# Substitutions in an antibody Fv directed at ribosomal protein uS17

The target is bacterial uS17, a protein of the small ribosomal subunit. Its site combines a partly hydrophobic strand surface, a neighbouring loop and the C-terminal tail.

Target sequence: MATTTTTNTEDKVKPKREEMGIVLSNKMQKTIVVKLDRRIRHAKYGKFITKTKKVKAHDEENTAAIGDLVLLVATKPLSKDKRYALKTVVRKASGV

Starting Fv: VH: QVQLVQSGGEVKKPGASVKVSCKASGYTDDFYGFSWVRQAPGQGLEWMGWINSKIDMAKYAQKVQGRVSMTIDTHTSTANMELRSLRSDDTAVYYCAKYVEAIDSSGRPAFKPVWGQGTTVTVSS VL: DVVMTQSPLSLPVTLGQPASISCRSSQSLLLSNGNTELSWFQQRPGQSPRRLIYKVSNRDSGVPDRFSGSGSGTDFTLKISRVEAEDVGVYYCMQESHDPPTFGGGTKVEIK

Predicted complex (target, then binder):
């Protein structure tokens, strides 16, 4: 499925996009791997479908743990594959 | 809308095993797992662990590590907790809990736990 | 493990009067990211626990505004501004700043 991007929604003068996901790994220094559900529009029918993907995010203080529900914000590329930063831990993995 | 319905109470002898089930009815978001908490008679709450099928991981409290297994059947939306080699101090009400999405008073997404009704497990000789 | 100490253990209150429950942790719950993962739960007689407050001071949806949470570091308080009959039960603080999550021993609120 080819992605066609309309760039105006990611203009620098607009709020940065936020994504929510579950931390899958925190093994790397200042970096977490997060599993996201991404809703994309079905090309033929126009309905949304859910796809999962893994993204790398910056965690400056190494505060997120595996299983945490986190909120990420899109950033300028911080490395080859790292285009998000940790904004907050929404829910700890162990929370009740 | 989401409700957690647990299996019925059980009486067991020391050394036996027990399996407590917890079925989620209604819509279930795959980002959330199940947590298990127990409460001995007249006592406070004790966290036992969590399992999250989205990331295929579970974590158990040290006190029960090696004796507990947690699973989720995603087809039936049912979490199971098995506790083996039961002792009298495992007598407790066992609760499952799961986060569900809600809306806070300012209209933003929030997440709050929903708890099952509890399952009484009695271990007696 | 972080020890959570509640006081008082029993709190008889008069209807319509305020109530205050203390929770103290054996180490700071303030994380380097600025978050403090301290929650308050209510357990009415014969019922499952219900979360009232998360991250120190945030009420869950449907929790009356007579409940408020405050505190920082190691000292935390749950206040009920005007106690109602339905507030009878046991209240627990819980921390999840540090693994494993741990609960306080509970404070029993009853009408005298």
């Amino acid at each position: 499925m080819a992605t066609t991007t309309t760039t105006n929604t990611e203009d620098k003068v607009k709020p940065k996009r936020e994504e929510m996901g579950i931390v899958l790994s925190n093994k790397m220094q200042k970096t977490i791997v997060v599993k996201l559900d991404r809703r994309i529009r079905h090309a033929k029918y126009g309905k949304f479908i859910t796809k999962t993907k893994k993204v790398k995010a910056h965690d400056e203080e190494n505060t997120a743990a595996i299983g945490d529900l986190v909120l990420l914000v899109a950033t300028k590329p911080l490395s080859k594959d790292k285009r998000y930063a940790l904004k907050t831990v929404v829910r700890k993995a162990s929370g009740v | 809308q989401v409700q957690l319905v647990q299996s019925g109470g059980e009486v067991k002898k020391p050394g036996a095993s027990v399996k407590v089930s917890c079925k989620a009815s209604g819509y279930t978001d795959d980002f959330y797992g199940f947590s298990w908490v127990r409460q001995a008679p007249g006592q406070g709450l004790e966290w036992m662990g969590w399992i999250n099928s989205k990331i295929d991981m579970a974590k158990y409290a040290q006190k029960v590590q090696g004796r507990v297994s947690m699973t989720i059947d995603t087809h039936t939306s049912t979490a199971n907790m098995e506790l083996r080699s039961l002792r009298s101090d495992d007598t407790a009400v066992y609760y499952c809990a799961k986060y569900v999405e809600a809306i806070d008073s300012s209209g933003r997404p929030a997440f709050k736990p929903v708890w099952g009704q509890g399952t009484t497990v009695t271990v007696s000789s | 493990d972080v020890v959570m100490t509640q006081s008082p253990l029993s709190l008889p209150v008069t209807l319509g009067q305020p109530a205050s429950i203390s929770c103290r942790s054996s180490q700071s719950l303030l994380l380097s990211n600025g978050n403090t993962e301290l929650s308050w739960f209510q357990q009415r007689p014969g019922q499952s626990p219900r979360r009232l407050i998360y991250k120190v001071s945030n009420r869950d949806s449907g929790v009356p505004d007579r409940f408020s949470g405050s505190g920082s570091g190691t000292d935390f308080t749950l206040k009920i501004s005007r106690v109602e009959a339905e507030d009878v039960g046991v209240y627990y603080c819980m921390q999840e700043s540090h693994d494993p999550p741990t609960f306080g021993g509970g404070t029993k609120v009853e009408i005298k």

The strand surface includes target Ile22, Leu24, Leu69, Val90 and Arg91, the loop includes Glu61 and Thr63, and the tail runs from Lys92 to Val96. Binder residues are labelled heavy or light and numbered sequentially along each chain, without an antibody numbering scheme. All structures and binding effects described here come from computation, and none has been measured.

## Round 1: heavy P113N

In mutant heavy P113N, predicted target binding is preserved relative to the starting design. Heavy Pro113 in CDR-H3 rests against target Val96, whereas asparagine only grazes Gly95 and Val96. Heavy Phe31 gains contact with target Leu69, which may offset the looser fit. The substitution is not kept.

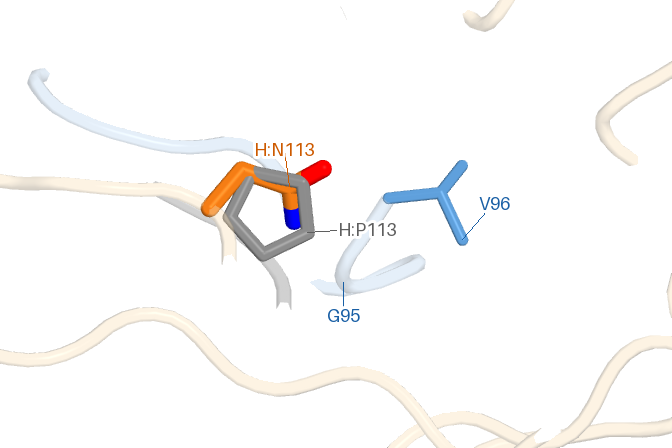
Heavy P113N beside target Gly95 and Val96, with the old side chain gray, the new one orange and target residues blue. The close-ups each come from a single predicted structure, whose polar contacts are dashed; the text counts only contacts that most of the models share.

## Round 2: heavy K54I + F111I

For heavy K54I + F111I, the predicted binding outlook is strongly negative. Heavy Lys54 in CDR-H2 originally makes a backbone hydrogen bond to target Lys35, and heavy Phe111 in CDR-H3 covers target Met20, Leu69 and Val90. The variant cannot be placed reliably and is dropped. Removing an aromatic ring from this hydrophobic patch is a plausible cause, but neither substitution is isolated.

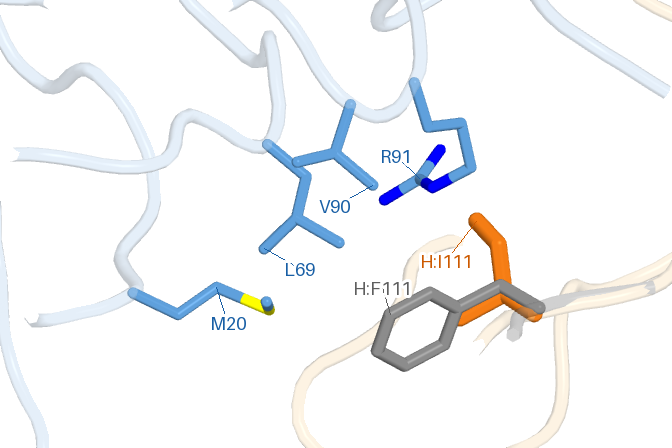
Heavy F111I, overlaid on the earlier pose, with target Met20, Leu69, Val90 and Arg91.

## Round 3: light D99E + P101T

Light D99E + P101T is predicted to leave the Fv an equally good binder. In CDR-L3, light Asp99 has no lasting contact, and the longer glutamate just reaches target Ala65. Light Thr101 replaces proline's packing against target Ser94 with a hydrogen bond, which may only repay the cost of displacing water. The starting design stays.

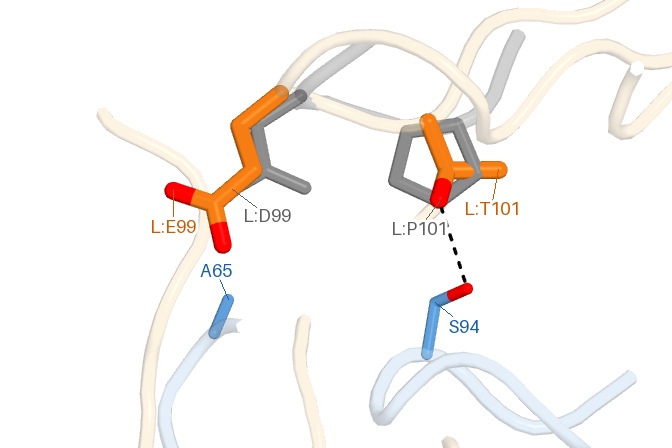
Light D99E + P101T with target Ala65 and Ser94.

## Round 4: heavy W50Y

The call for heavy W50Y is that predicted binding is sharply down. Heavy Trp50 in CDR-H2 lies across target Gly67, Ala93 and Ser94, and with tyrosine no dependable binding geometry emerges. These small target residues leave backbone accessible, which a broad indole probably covers better than a single ring can. Tryptophan is retained.

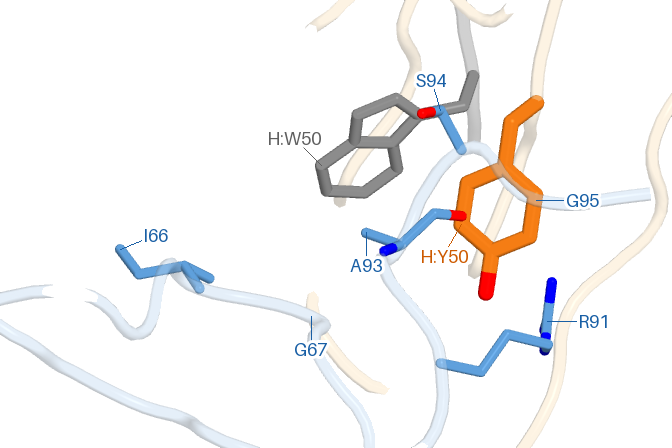
Heavy W50Y with target Ile66, Gly67, Ala93 and Ser94.

## Round 5: heavy A102G + light P101V

In mutant heavy A102G + light P101V, modelled binding is maintained. Heavy position 102 in CDR-H3 makes no persistent contact as either residue, and light Val101 sits against target Ser94 as proline does. The hydrogen bond from light Asn33 to target Thr63 disappears without evident net cost. Neither substitution is adopted in this round.

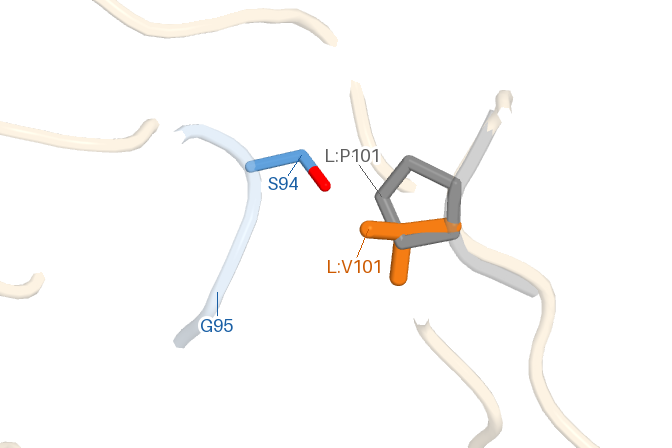
Light P101V with target Ser94 and Gly95.

## Round 6: heavy F31Y

For heavy F31Y, the computed binding outlook is neutral. Heavy Phe31 in CDR-H1 contacts target Ile22, Leu36 and Asp37, while tyrosine keeps Ile22 and trades the others for Leu69. This part of the strand surface appears to accept either ring. The starting design remains the best design so far.

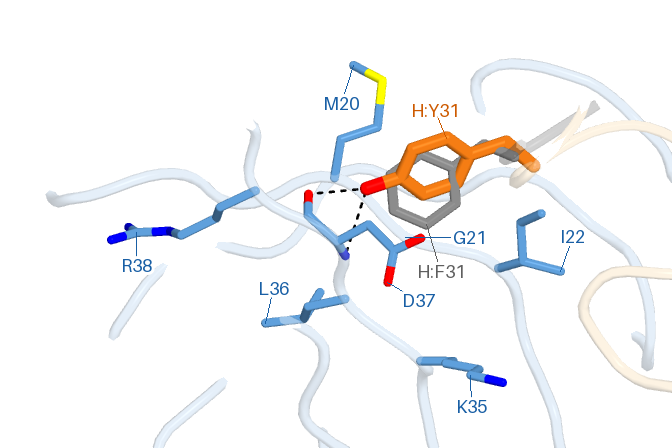
Heavy F31Y with target Ile22, Leu36, Asp37 and their neighbours.

## Round 7: heavy Y32F + S35D + K54G + Y99F

Heavy Y32F + S35D + K54G + Y99F is predicted to leave the Fv a far weaker binder. Beforehand, heavy Tyr32 contacts target Leu69, heavy Ser35 skims the tail, heavy Lys54 bonds through its backbone to target Lys35, and heavy Tyr99 meets target Arg91 and Gly95. The variant has no trustworthy placement and is discarded. Burying aspartate's charge near the tail could be costly, although the other substitutions may contribute.

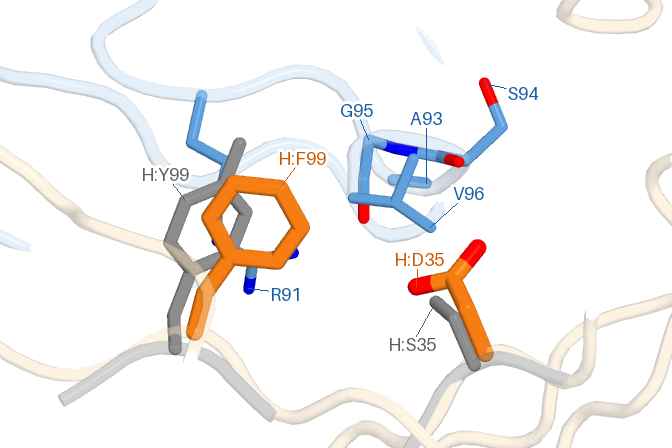
Heavy S35D + Y99F, overlaid on the earlier pose, with target Arg91 and Ala93 to Val96.

## Round 8: heavy Y99V + light S32Q

For heavy Y99V + light S32Q, predicted binding is flat. Heavy Val99 in CDR-H3 keeps tyrosine's contacts with target Arg91 and Gly95, suggesting that the ring is dispensable. Light Gln32 in CDR-L1 lies against target Glu61, as serine does. The pair is not carried forward.

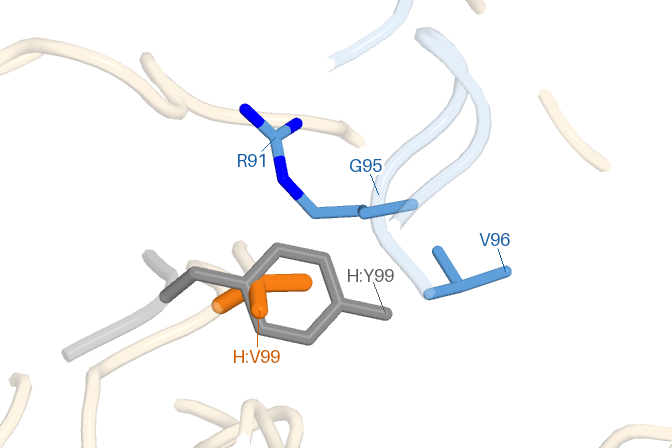
Heavy Y99V with target Arg91, Gly95 and Val96.

## Round 9: heavy G33L

In mutant heavy G33L, predicted target binding is enhanced. Heavy Gly33 in CDR-H1 has no stable contact, whereas leucine reaches target Arg91, whose long aliphatic stem can suit a nonpolar partner. Heavy Tyr32 now also lies against that arginine and hydrogen-bonds to it. Heavy Ser35 settles against target Gly95, while heavy Phe111 loses target Met20.

The gain probably comes from filling space around target Arg91 and recruiting the adjacent tyrosine. This variant becomes the best design so far.

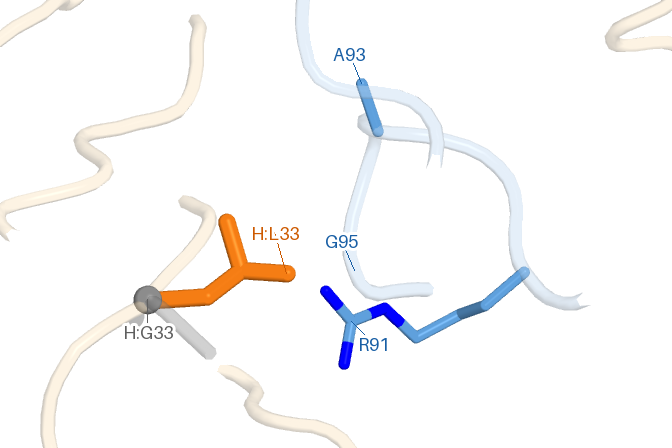
Heavy G33L with target Arg91, Ala93 and Gly95.

## Round 10: heavy Y99L + F111I + P113D + light D60I

For heavy Y99L + F111I + P113D + light D60I, the predicted binding outlook is strongly negative. In the best design so far, heavy Tyr99, Phe111 and Pro113 together cover target Leu69, Val90, Arg91, Gly95 and Val96, while light Asp60 in CDR-L2 makes no regular contact. No reliable complex emerges for the variant, which is dropped. Reshaping so much of CDR-H3 and placing a charge beside the terminal valine may disrupt the fit.

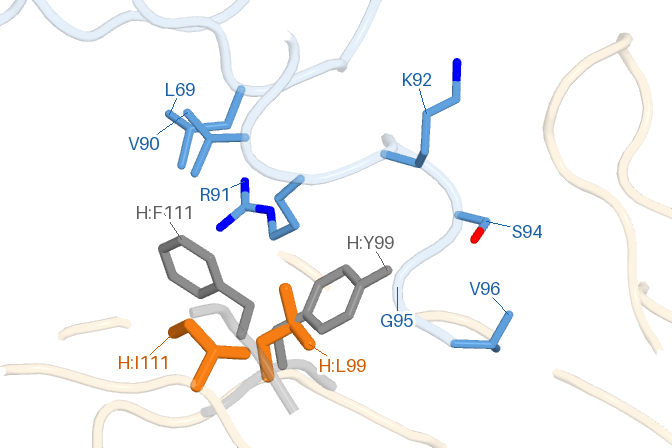
Heavy Y99L + F111I, overlaid on the earlier pose, with target Leu69, Val90, Arg91, Gly95 and Val96.

## Round 11: light E96L + P101V

Light E96L + P101V is predicted to leave the Fv a stronger binder. Light Leu96 in CDR-L3 keeps glutamate's contact with target Lys92 but gives up its hydrogen bond to Ser94. Light Val101 brushes target Val96 as well as Ser94. Hydrogen bonds from light Asn33 to target Thr63 and from light Lys55 to the target Val89 backbone are also lost.

The contacts alone do not explain the gain, though the tail may prefer less polar surroundings. Light P101V was part of a neutral pair in round 5, which hints at light E96L without isolating it. Both are carried forward.

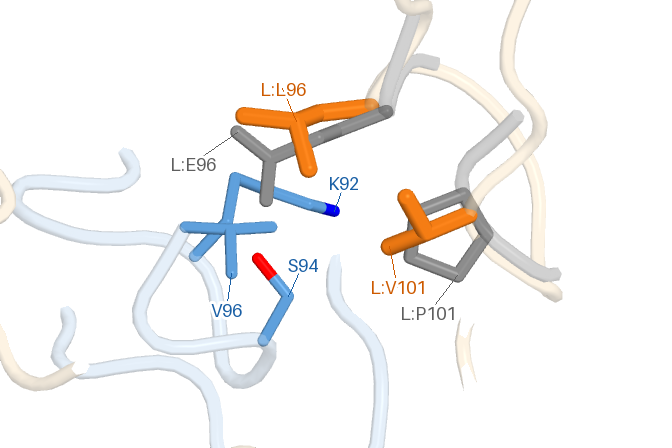
Light E96L + P101V with target Lys92, Ser94 and Val96.

## Round 12: heavy L33E + S35F + N52L + F111A

The call for heavy L33E + S35F + N52L + F111A is that computed binding is far down. Heavy Glu33 forms a salt bridge with target Arg91, and heavy Leu52 sits closer to target Ile22. However, heavy Phe35 loses serine's hydrogen bond to the target Ser94 backbone, and heavy Ala111 scarcely reaches the patch that phenylalanine covers.

The Fv shifts, parting heavy Tyr32 from target Ile22 and Arg91 and bringing heavy Lys54 near the like-charged target Lys35. These costs apparently outweigh the salt bridge, and the set is rejected.

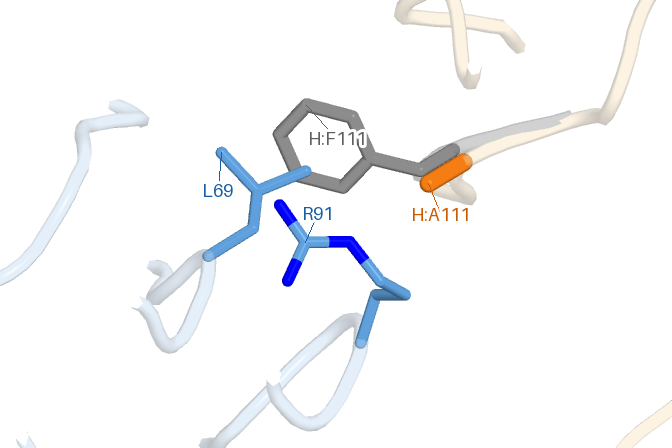
Heavy F111A with target Leu69 and Arg91, the earlier binder overlaid on the variant's pose.

## Round 13: heavy L33V + light S32H + E37Y + S97Y

In mutant heavy L33V + light S32H + E37Y + S97Y, predicted binding is preserved. Heavy Val33 stays in marginal contact with target Arg91 and Ala93. Light His32 and Tyr37 keep their predecessors' contacts with target Glu61 and Lys92, respectively, and light position 97 remains unengaged. Light Leu31 gains target Thr63, perhaps compensating as heavy Trp50 loses target Ser94 and heavy Phe111 loses target Leu69. None is kept.

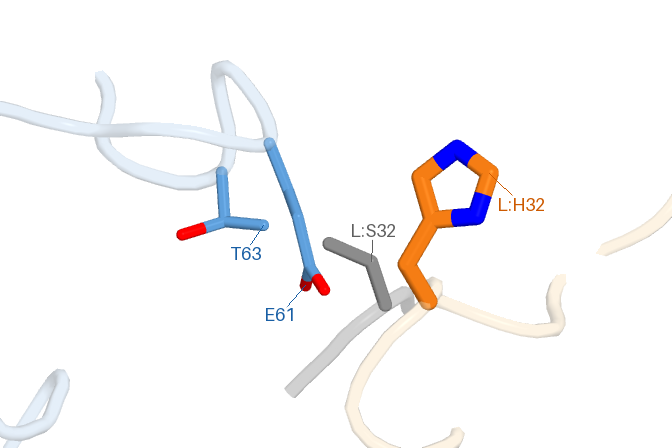
Light S32H with target Glu61 and Thr63.

## Round 14: light S32T

For light S32T, the modelled binding outlook is neutral. Threonine retains serine's contact with target Glu61 and adds a hydrogen bond to its backbone. Glutamine and histidine also appear here in neutral variants, so this loop contact seems undemanding. The best design so far is unchanged.

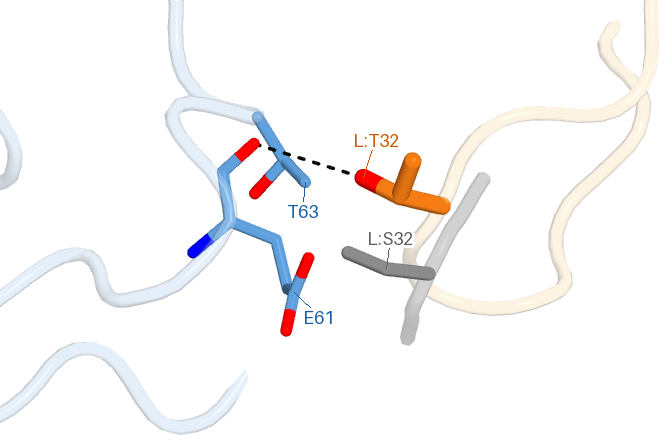
Light S32T with target Glu61 and Thr63.

## Round 15: heavy F34I + S53A + Y99S + light S32T

Heavy F34I + S53A + Y99S + light S32T is expected to leave the Fv a stronger binder. Heavy Ser99 gives up tyrosine's contacts with target Arg91 and Val96, but stays against Gly95 and hydrogen-bonds to its backbone. Heavy Ser35 ceases to pack against that glycine. Heavy positions 34 and 53 have no sustained target contact before or after, and light Thr32 stays beside target Glu61.

A small hydroxyl side chain may suit the tail's accessible backbone, although indirect effects of heavy Ile34 and Ala53 cannot be excluded. All four substitutions are carried forward.

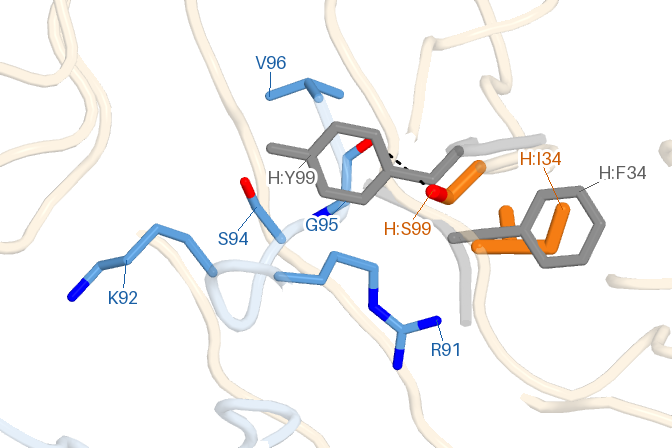
Heavy F34I + Y99S with target Arg91, Lys92 and Ser94 to Val96.

## Round 16: heavy S35G + I55G

For heavy S35G + I55G, predicted binding is down. Heavy Gly35 lacks the hydroxyl that bonds to the target Ser94 backbone, and heavy Gly55 in CDR-H2 loses isoleucine's hold on target Ile22 and Leu24. The Fv moves, bringing heavy Phe31 onto target Gly21, Ile22 and Leu69. Heavy Tyr32 and Lys54 leave target Ile22, and the tyrosine's bond to target Arg91 breaks. Either deleted side chain could be responsible, and the pair is not kept.

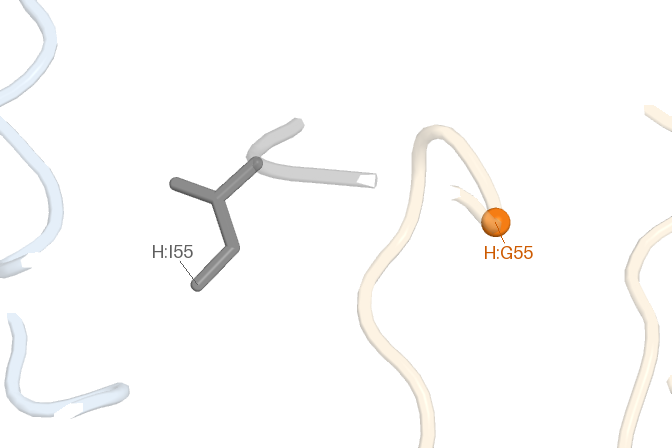
Heavy I55G, with the earlier binder overlaid on the variant's pose.

## Round 17: heavy L33F + F111D + P113V + light D99V

In mutant heavy L33F + F111D + P113V + light D99V, predicted binding is greatly diminished. Heavy Phe33 extends from target Arg91 onto Ala93, Ser94 and Gly95, heavy Val113 keeps target Val96, and light Val99 loses a faint contact with target Ala65. Heavy Ser35, Trp50 and Trp115 gain tail contacts, while heavy Ser99 loses its packing there.

Heavy Asp111, however, abandons target Leu69 and Val90 and only grazes Arg91. Exchanging this aromatic cover for a charge is a likely, though not isolated, cause. The set is discarded.

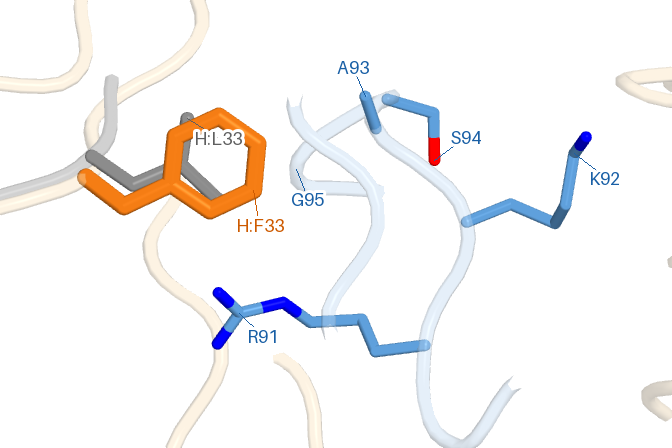
Heavy L33F with target Arg91 to Gly95.

## Heavy G33L + F34I + S53A + Y99S + light S32T + E96L + P101V

The best design overall comes from round 15 and includes the substitutions of rounds 9 and 11. It is predicted to bind far better than the starting design, and its interface is modelled with confidence.

Final Fv: VH: QVQLVQSGGEVKKPGASVKVSCKASGYTDDFYLISWVRQAPGQGLEWMGWINAKIDMAKYAQKVQGRVSMTIDTHTSTANMELRSLRSDDTAVYYCAKSVEAIDSSGRPAFKPVWGQGTTVTVSS VL: DVVMTQSPLSLPVTLGQPASISCRSSQSLLLTNGNTELSWFQQRPGQSPRRLIYKVSNRDSGVPDRFSGSGSGTDFTLKISRVEAEDVGVYYCMQLSHDPVTFGGGTKVEIK

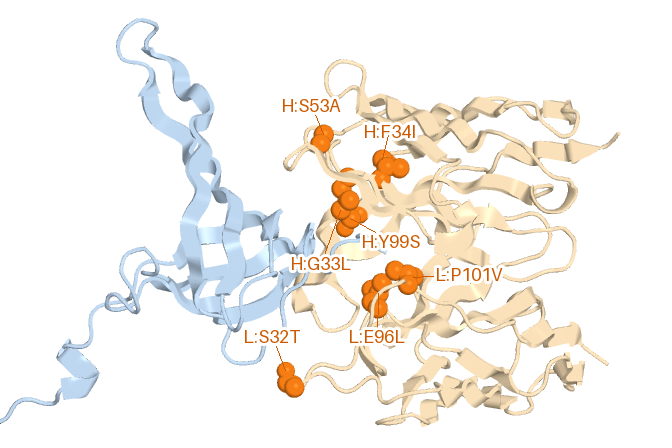
The whole final complex, with the target pale blue, the binder pale orange and side chains that differ from the start as orange spheres.

## What uS17 wants from a binder

On the strands, the predictions favor hydrophobic cover: heavy Phe111 over target Leu69 and Val90, and heavy Ile55 over target Ile22 and Leu24. Heavy Trp50 spans target Gly67 and the tail, where even tyrosine is a poor replacement. At target Arg91, they favor an aliphatic residue such as leucine at heavy position 33, alongside a hydrogen bond from heavy Tyr32.

Along the tail, the favored design uses small hydroxyl residues, heavy Ser35 and Ser99, to bond to the backbone of target Ser94 and Gly95. Nonpolar heavy Pro113 and light Met94, Leu96 and Val101 surround target Val96. Light position 32 tolerates several polar side chains.

The predictions argue against replacing heavy Trp50, stripping heavy positions 35 and 55 to glycine together, or giving up heavy Phe111 or Ser35. Every variant lacking either of those last two fares worse, though always with other substitutions present. An added hydrogen bond or salt bridge does not reliably improve predicted binding, particularly when hydrophobic cover is lost along with it.